# An antibody Fv against a cadherin domain of Cadherin-23

The target is a cadherin domain of human Cadherin-23.

Target sequence: SNASYEAAILENLALGTEIVRVQAYSIDNLNQITYRFNAYTSTQAKALFKIDAITGVITVQGLVDREKGDFYTLTVVADDGGPKVDSTVKVYITVLDENDNSPRF

Starting Fv, numbered sequentially along each chain: VH: EVQLVQSGAEVKKPGSSVKVSCKASGGTFSDYAISWVRQAPGQGLEWMGGISLFIGTINYAQKFQGRVTITADESTSTAYMELSSLRSEDTAVYYCARRPPGDKARSEYSWGQGTLVTVSS VL: NFMLTQPHSVSESPGKTVTISCTRSSGDVRVGIFYWYQQRPGSAPTTVIYRNFYRPSGVPDRFSGSIDSSSNSASLTISGLKTEDEADYYCQSNGFSPQRMVFGGGTKLTVL

All structures and effects on binding described here are computed rather than measured, and reflect how a structure prediction model judges the interface.

## 1. Light-chain position 55

Swapping R to Y at light-chain position 55 leaves predicted binding about the same. This CDR-L2 arginine only grazes target N101 and P103, so it probably has little to lose. The tyrosine cannot be placed reliably, and the starting design remains the incumbent.

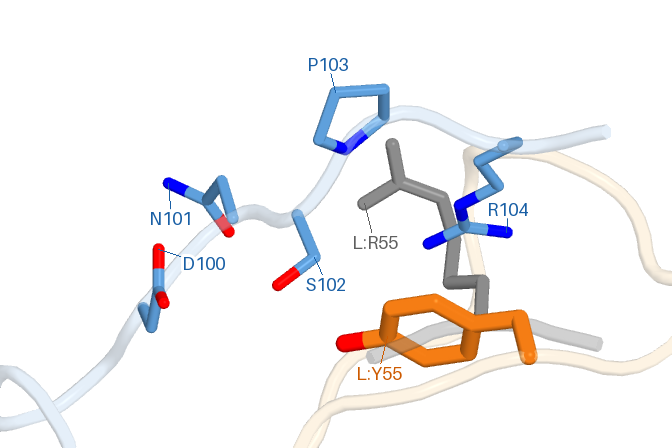
Light-chain R to Y at position 55, with the old side chain in gray, the new one in orange and target D100 through R104 in blue. In every panel, a dashed line is a polar contact in that particular model; the text goes by what most predictions agree on, which may be fewer bonds.

## 2. Heavy-chain positions 55 and 102, light-chain position 52

This variant combines I to L at heavy-chain position 55, G to L at heavy-chain position 102 and N to Y at light-chain position 52. It comes out ahead in the prediction and becomes the incumbent.

In CDR-H3, the glycine hardly reaches the target, whereas heavy-chain L102 rests against target E6 and T94. The CDR-H2 residue moves from target Y5 to S4 and Y92, and the CDR-L2 residue from target L96 to L10. The whole pose shifts, adding salt bridges from heavy-chain R99 to target E6 and from light-chain R30 to target E98, while heavy-chain F54 leaves target A3 and S4. Larger side chains plausibly bury more surface, but no single swap can take the credit.

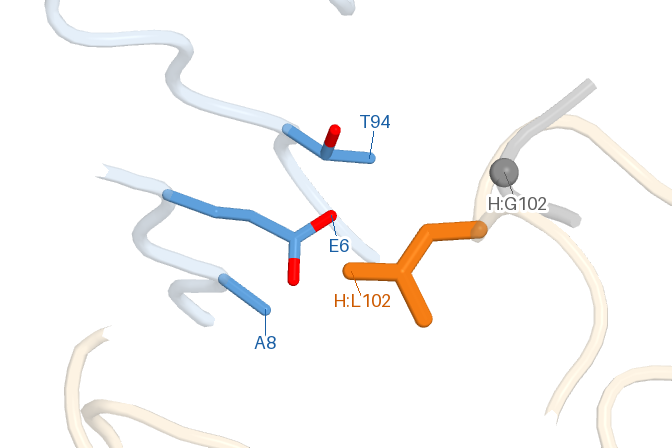
Heavy-chain G to L at position 102 beside target E6, A8 and T94, with the old binder superposed on the new pose.

## 3. Light-chain positions 33 and 53

With I to L at position 33 and F to Y at position 53 of the light chain, the prediction is essentially unchanged, and neither swap is kept. Leucine covers target A8 and L96 as isoleucine does. The tyrosine adds a hydrogen bond to the backbone of target E98, but light-chain R30 loses its salt bridge to that residue, so the changes may cancel.

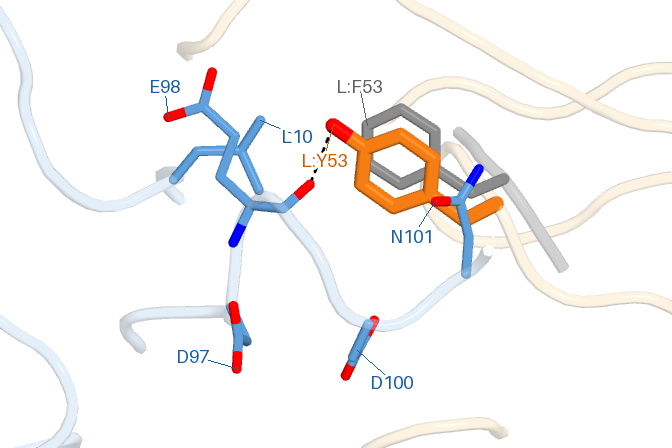
Light-chain F to Y at position 53 near target L10, E98 and N101.

## 4. Light-chain positions 34, 53 and 54

Three light-chain swaps, F to Y at position 34, F to Y at position 53 and Y to E at position 54, come out level with the incumbent, which stays. Position 34 has no lasting target contact with either ring, and position 54 gives up only a glancing touch on target D97. Light-chain Y53 lies against target N99 instead of E98, with no evident benefit.

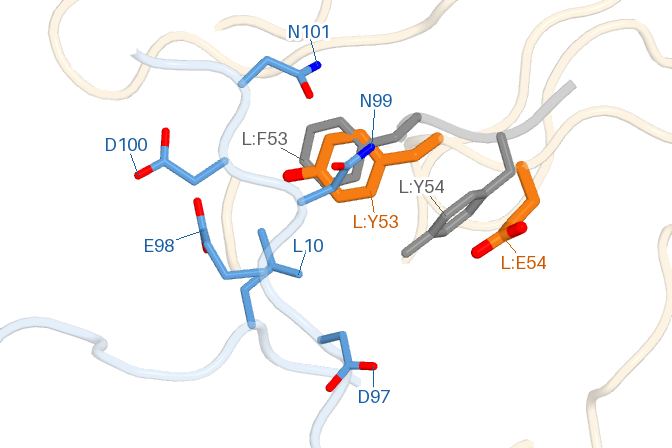
Light-chain F to Y at position 53 and Y to E at position 54, with target L10 and D97 through N101.

## 5. Heavy-chain position 55, light-chain position 30

Pairing L to E at heavy-chain position 55 with R to K at light-chain position 30 makes no clear difference to predicted binding, so the pair is dropped. Lysine preserves the CDR-L1 arginine's contacts: a main-chain hydrogen bond with target L10, packing against L10 and L13, and the salt bridge to E98. The glutamate loses target Y92 and sits near the like charge of E6, yet the variant absorbs this.

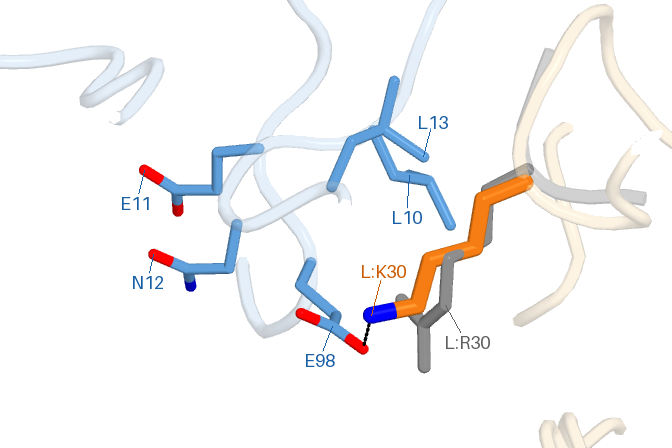
Light-chain R to K at position 30 among target L10, L13 and E98.

## 6. Heavy-chain position 56

A swap of G to Y at heavy-chain position 56 neither helps nor hurts in the prediction and is not retained. Neither residue holds a steady contact with the target, so the added ring appears to have nothing to bind.

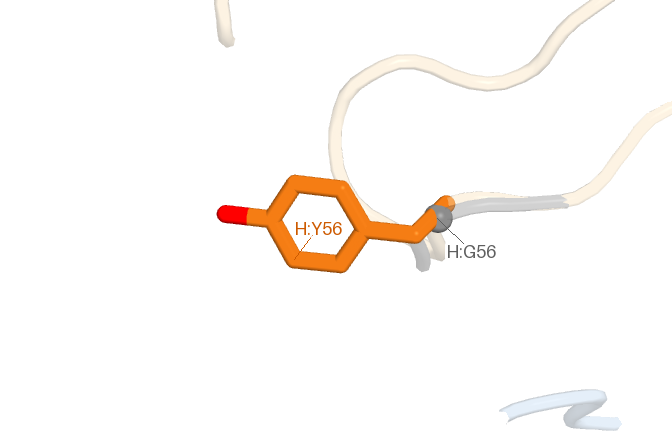
Heavy-chain G to Y at position 56, with no target residue near enough to show.

## 7. Light-chain position 54

The variant with Y to N at light-chain position 54 is expected to bind about as well as the incumbent, which stands. Tyrosine only brushes target D97 and asparagine finds no regular partner, suggesting that the ring contributes little in this pose.

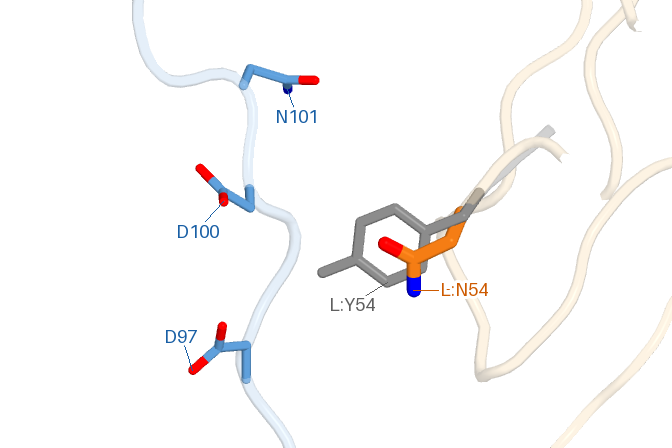
Light-chain Y to N at position 54 near target D97, D100 and N101.

## 8. Heavy-chain position 57, light-chain positions 30 and 31

Here T to W at heavy-chain position 57 joins R to M at light-chain position 30 and V to S at light-chain position 31. The variant falls far behind in the prediction and is discarded.

In the incumbent, light-chain V31 nestles against target I9, L13 and I19, while light-chain R30 pairs with target E98. Serine is a poor match for a nonpolar patch, and methionine cannot form a salt bridge. The tryptophan also adds bulk where threonine just reaches target S4. None of the new residues is placed with confidence, so these explanations remain inferences.

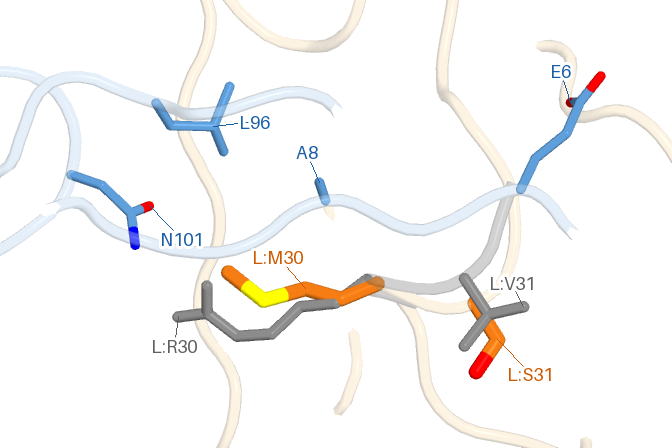
Light-chain R to M at position 30 and V to S at position 31 with target E6, A8, L96 and N101, the old binder superposed on the new pose.

## 9. Heavy-chain position 56, light-chain positions 30 and 33

Combining G to N at heavy-chain position 56 with R to I at light-chain position 30 and I to D at light-chain position 33 is expected to give a much weaker binder. The incumbent stays, and the new contacts cannot be read reliably. Aspartate would put a charge where isoleucine meets nonpolar target A8 and L96, while isoleucine at light-chain position 30 lacks arginine's reach and charge. Either could contribute to the loss.

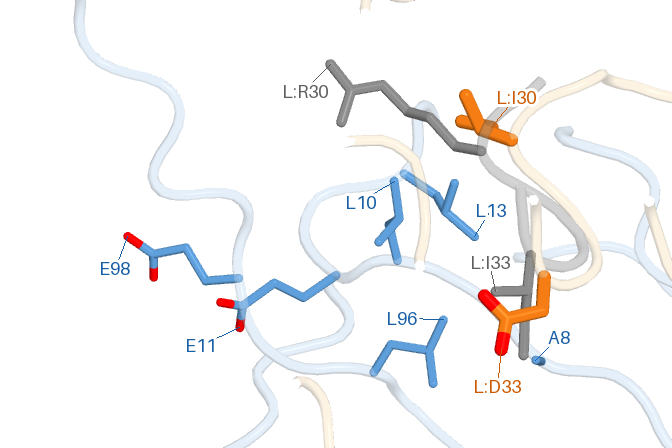
Light-chain R to I at position 30 and I to D at position 33, with target A8, L10, L13, L96 and E98.

## 10. Light-chain position 96

A swap of F to Y at light-chain position 96 is expected to make a stronger binder, and it is carried forward. In CDR-L3, phenylalanine lies against target V20 and shares a main-chain hydrogen bond with E6. Tyrosine instead settles on target E18 and I19. Its hydroxyl may suit this partly polar surface, although no hydrogen bond from that group appears to explain the gain.

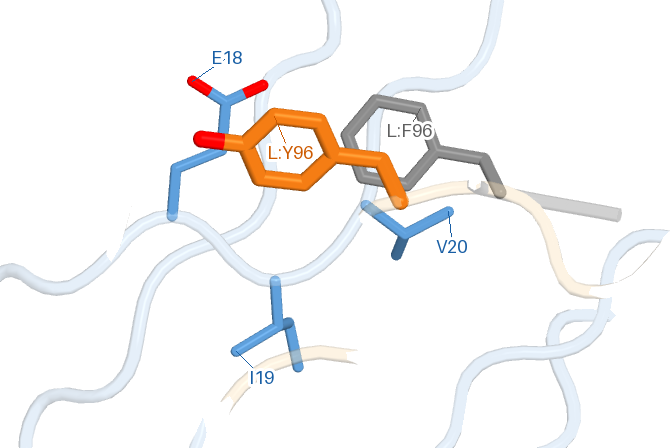
Light-chain F to Y at position 96 beside target E18, I19 and V20, with the old binder overlaid on the new pose.

## 11. Heavy-chain positions 104 and 105

The heavy-chain swaps K to R at position 104 and A to Y at position 105 leave the prediction level and are not adopted. Both CDR-H3 positions acquire contacts they lacked. The arginine forms a salt bridge with target D70 but approaches the like charge of R66, and the tyrosine leans on target R104. Meanwhile heavy-chain R99 loses its salt bridge to target E6, perhaps offsetting the additions.

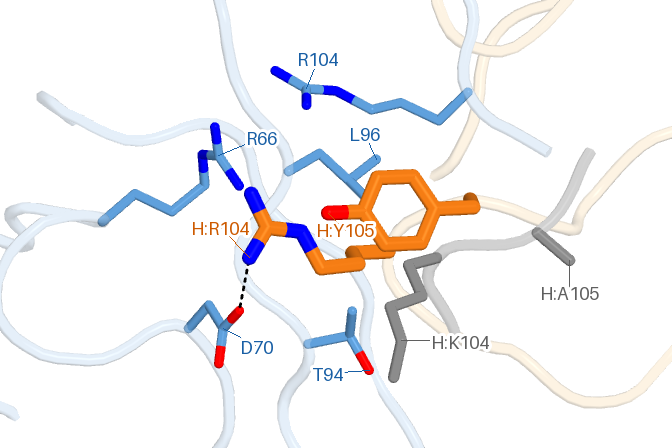
Heavy-chain K to R at position 104 and A to Y at position 105, with target R66, D70 and R104.

## 12. Light-chain positions 52 and 96

Two light-chain reversions, Y to N at position 52 and Y to F at position 96, put the variant far behind in the prediction, so both tyrosines stay. Asparagine scarcely reaches target L10, and phenylalanine returns from target E18 and I19 to V20. The pose shifts, and light-chain F53 also loses its hold on target L10 and E98. Poorer aromatic cover of target L10 is a plausible cause.

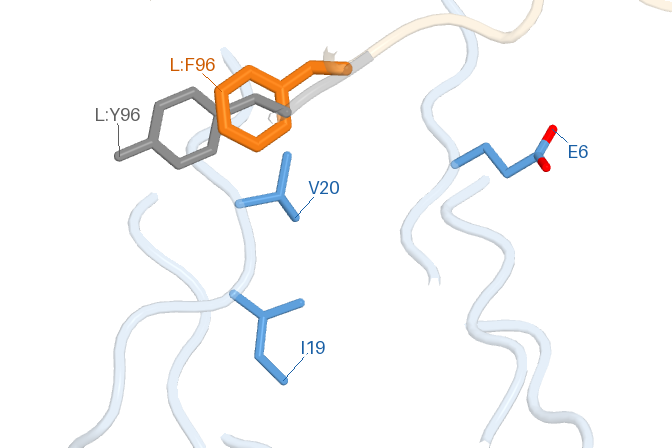
Light-chain Y to F at position 96 near target E6, I19 and V20, with the old binder overlaid on the new pose.

## 13. Heavy-chain positions 58 and 104, light-chain position 96

With I to L at heavy-chain position 58, K to R at heavy-chain position 104 and Y to F at light-chain position 96, predicted binding roughly matches that of the incumbent, which is retained. Neither heavy-chain residue engages the target steadily, and phenylalanine again moves to target V20. Since that reversion is tolerated here, the large loss in variant 12 probably depends on removing light-chain Y52. The advantage of light-chain Y96 seems to vary with context.

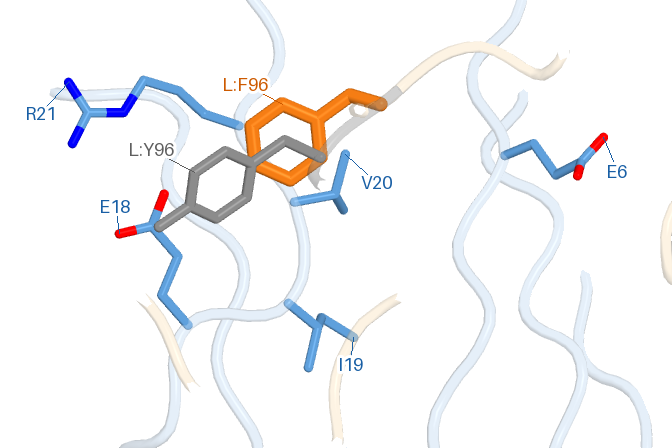
Light-chain Y to F at position 96 with target E6 and E18 through R21, the old binder superposed on the new pose.

## 14. Heavy-chain positions 57 and 102, light-chain position 31

This variant carries T to N at heavy-chain position 57, L to N at heavy-chain position 102 and V to M at light-chain position 31. It is expected to bind far more weakly and is set aside. In the incumbent, the threonine contacts target N2, the leucine E6, and the valine I9, L13 and I19. Their replacements have no dependable placement. Methionine may fit the valine's site poorly, or asparagine may sacrifice the leucine's packing, but the effects cannot be separated.

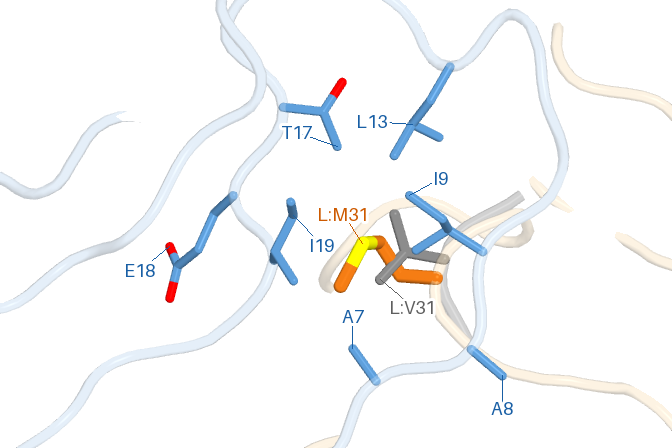
Light-chain V to M at position 31 near target I9, L13 and I19.

## 15. Heavy-chain position 103, light-chain position 98

Together, D to E at heavy-chain position 103 and P to D at light-chain position 98 come out far behind in the prediction, and neither is kept. Heavy-chain D103 has no steady partner, whereas the proline sits against target E6 and A7. Aspartate there could repel target E6 and loosen CDR-L3, though the new geometry is too uncertain to confirm this.

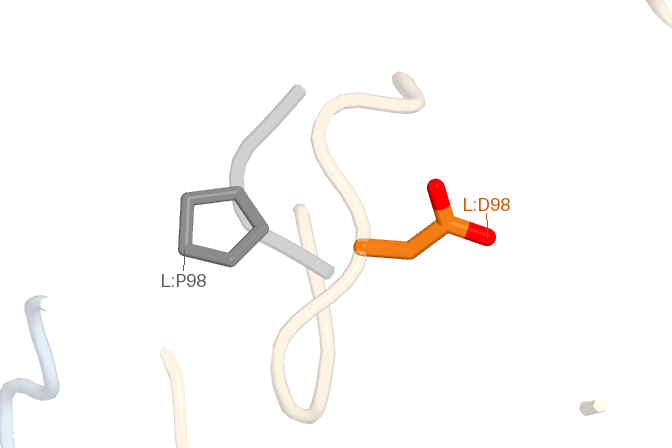
Light-chain P to D at position 98, with the old binder overlaid on the new pose and no target residue within drawing range.

## 16. Light-chain position 54

Taken alone, Y to E at light-chain position 54 yields a predicted tie, and the incumbent stands. Glutamate exchanges a faint contact with target D97 for proximity to the like charge of D100. As in variants 4 and 7, the position appears permissive.

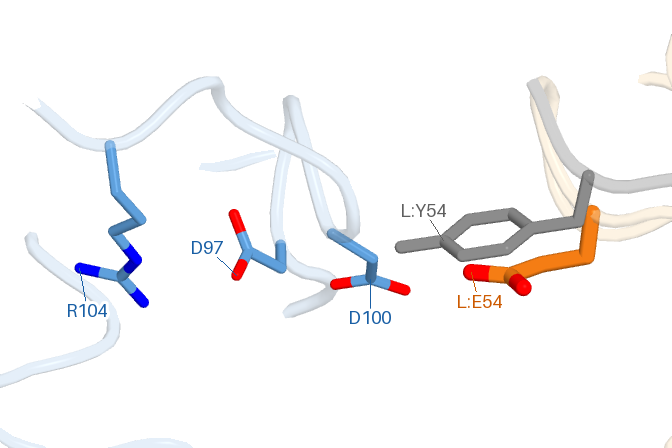
Light-chain Y to E at position 54 near target D97, D100 and R104.

## 17. Light-chain position 31

Swapping V to A at light-chain position 31 is expected to produce a much weaker binder, so valine stays. Alanine lacks the two methyl groups with which valine reaches target I9, L13 and I19, and it has no reliable pose. This isolated swap suggests that filling the patch is important, and that losing the valine may also have contributed in variants 8 and 14.

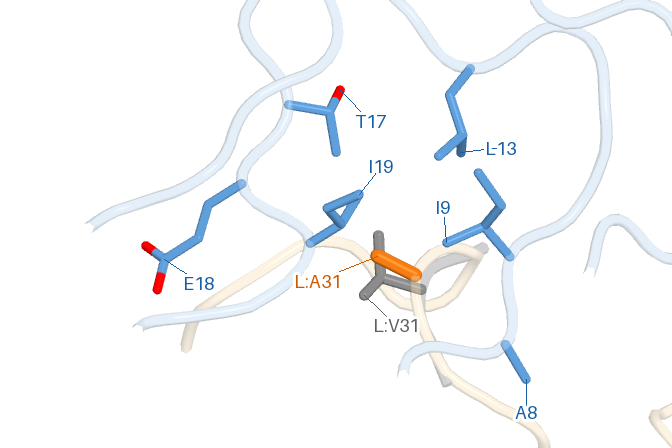
Light-chain V to A at position 31 among target I9, L13 and I19.

## 18. Heavy-chain position 104, light-chain position 99

The pairing of K to R at heavy-chain position 104 with Q to R at light-chain position 99 comes out ahead in the prediction, and both swaps are kept. Neither original residue holds a steady contact. Now heavy-chain R104 lies against target F71, and light-chain R99 forms a salt bridge with target E6. Light-chain Y96 moves from target E18 and I19 toward E6, and light-chain V31 lets go of target I19.

The heavy-chain swap brings no gain in variants 11 and 13, which hints that the new salt bridge matters, but neither swap is tested alone.

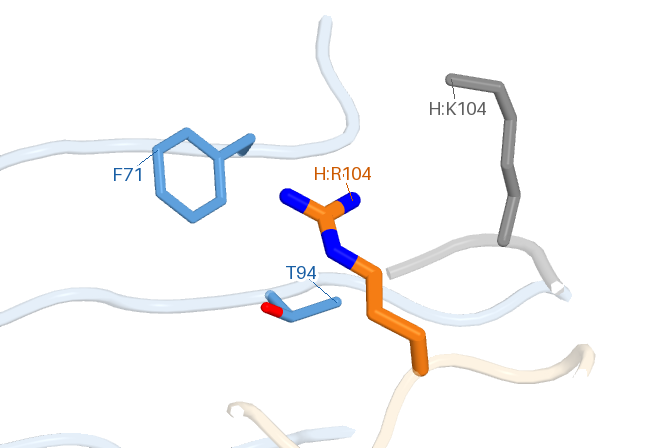
Heavy-chain K to R at position 104 beside target F71 and T94, with the old binder superposed on the new pose.

## The resulting design and what the target favors

Variant 18 is the best overall and comes out far ahead of the start in the prediction, although its modelled interface is only moderately confident. It carries heavy-chain L55, L102 and R104 together with light-chain Y52, Y96 and R99.

Final sequence: VH: EVQLVQSGAEVKKPGSSVKVSCKASGGTFSDYAISWVRQAPGQGLEWMGGISLFLGTINYAQKFQGRVTITADESTSTAYMELSSLRSEDTAVYYCARRPPLDRARSEYSWGQGTLVTVSS VL: NFMLTQPHSVSESPGKTVTISCTRSSGDVRVGIFYWYQQRPGSAPTTVIYRYFYRPSGVPDRFSGSIDSSSNSASLTISGLKTEDEADYYCQSNGYSPRRMVFGGGTKLTVL

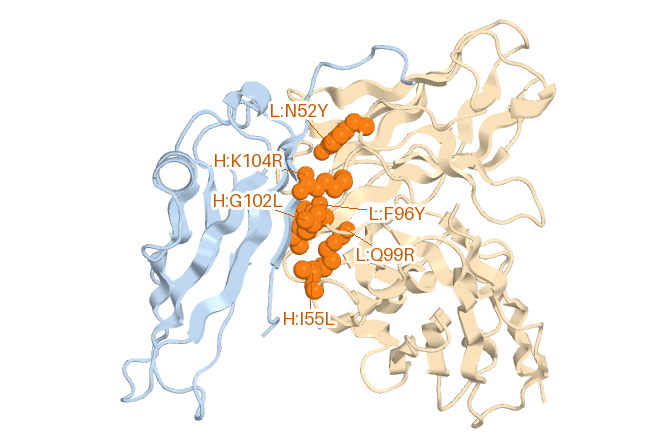
The final complex, with the target in pale blue, the binder in pale orange and side chains that differ from the start as orange spheres.

The predictions favor close nonpolar cover of target A8, I9, L10, L13 and L96. The clearest preference is for valine at light-chain position 31. Around it, the light chain does best with a long cationic residue at 30, isoleucine or leucine at 33, and aromatic rings at 52 and 53. Main-chain hydrogen bonds from light-chain R30 and G32 to target L10 and A8 align this loop.

Around target E6, the favored design supplies positive charge from R99 of each chain, with packing from light-chain Y96 and heavy-chain L55 and L102. Both leucines also reach target Y92, and heavy-chain L102 and R104 meet target F71.

The predictions argue against shrinking light-chain V31. Less certainly, because the swaps come in groups, they disfavor a polar or longer residue there, an uncharged one at light-chain position 30, acids at light-chain positions 33 and 98, and asparagine at heavy-chain position 102. The swaps tried at light-chain positions 54 and 55 offer no predicted gain.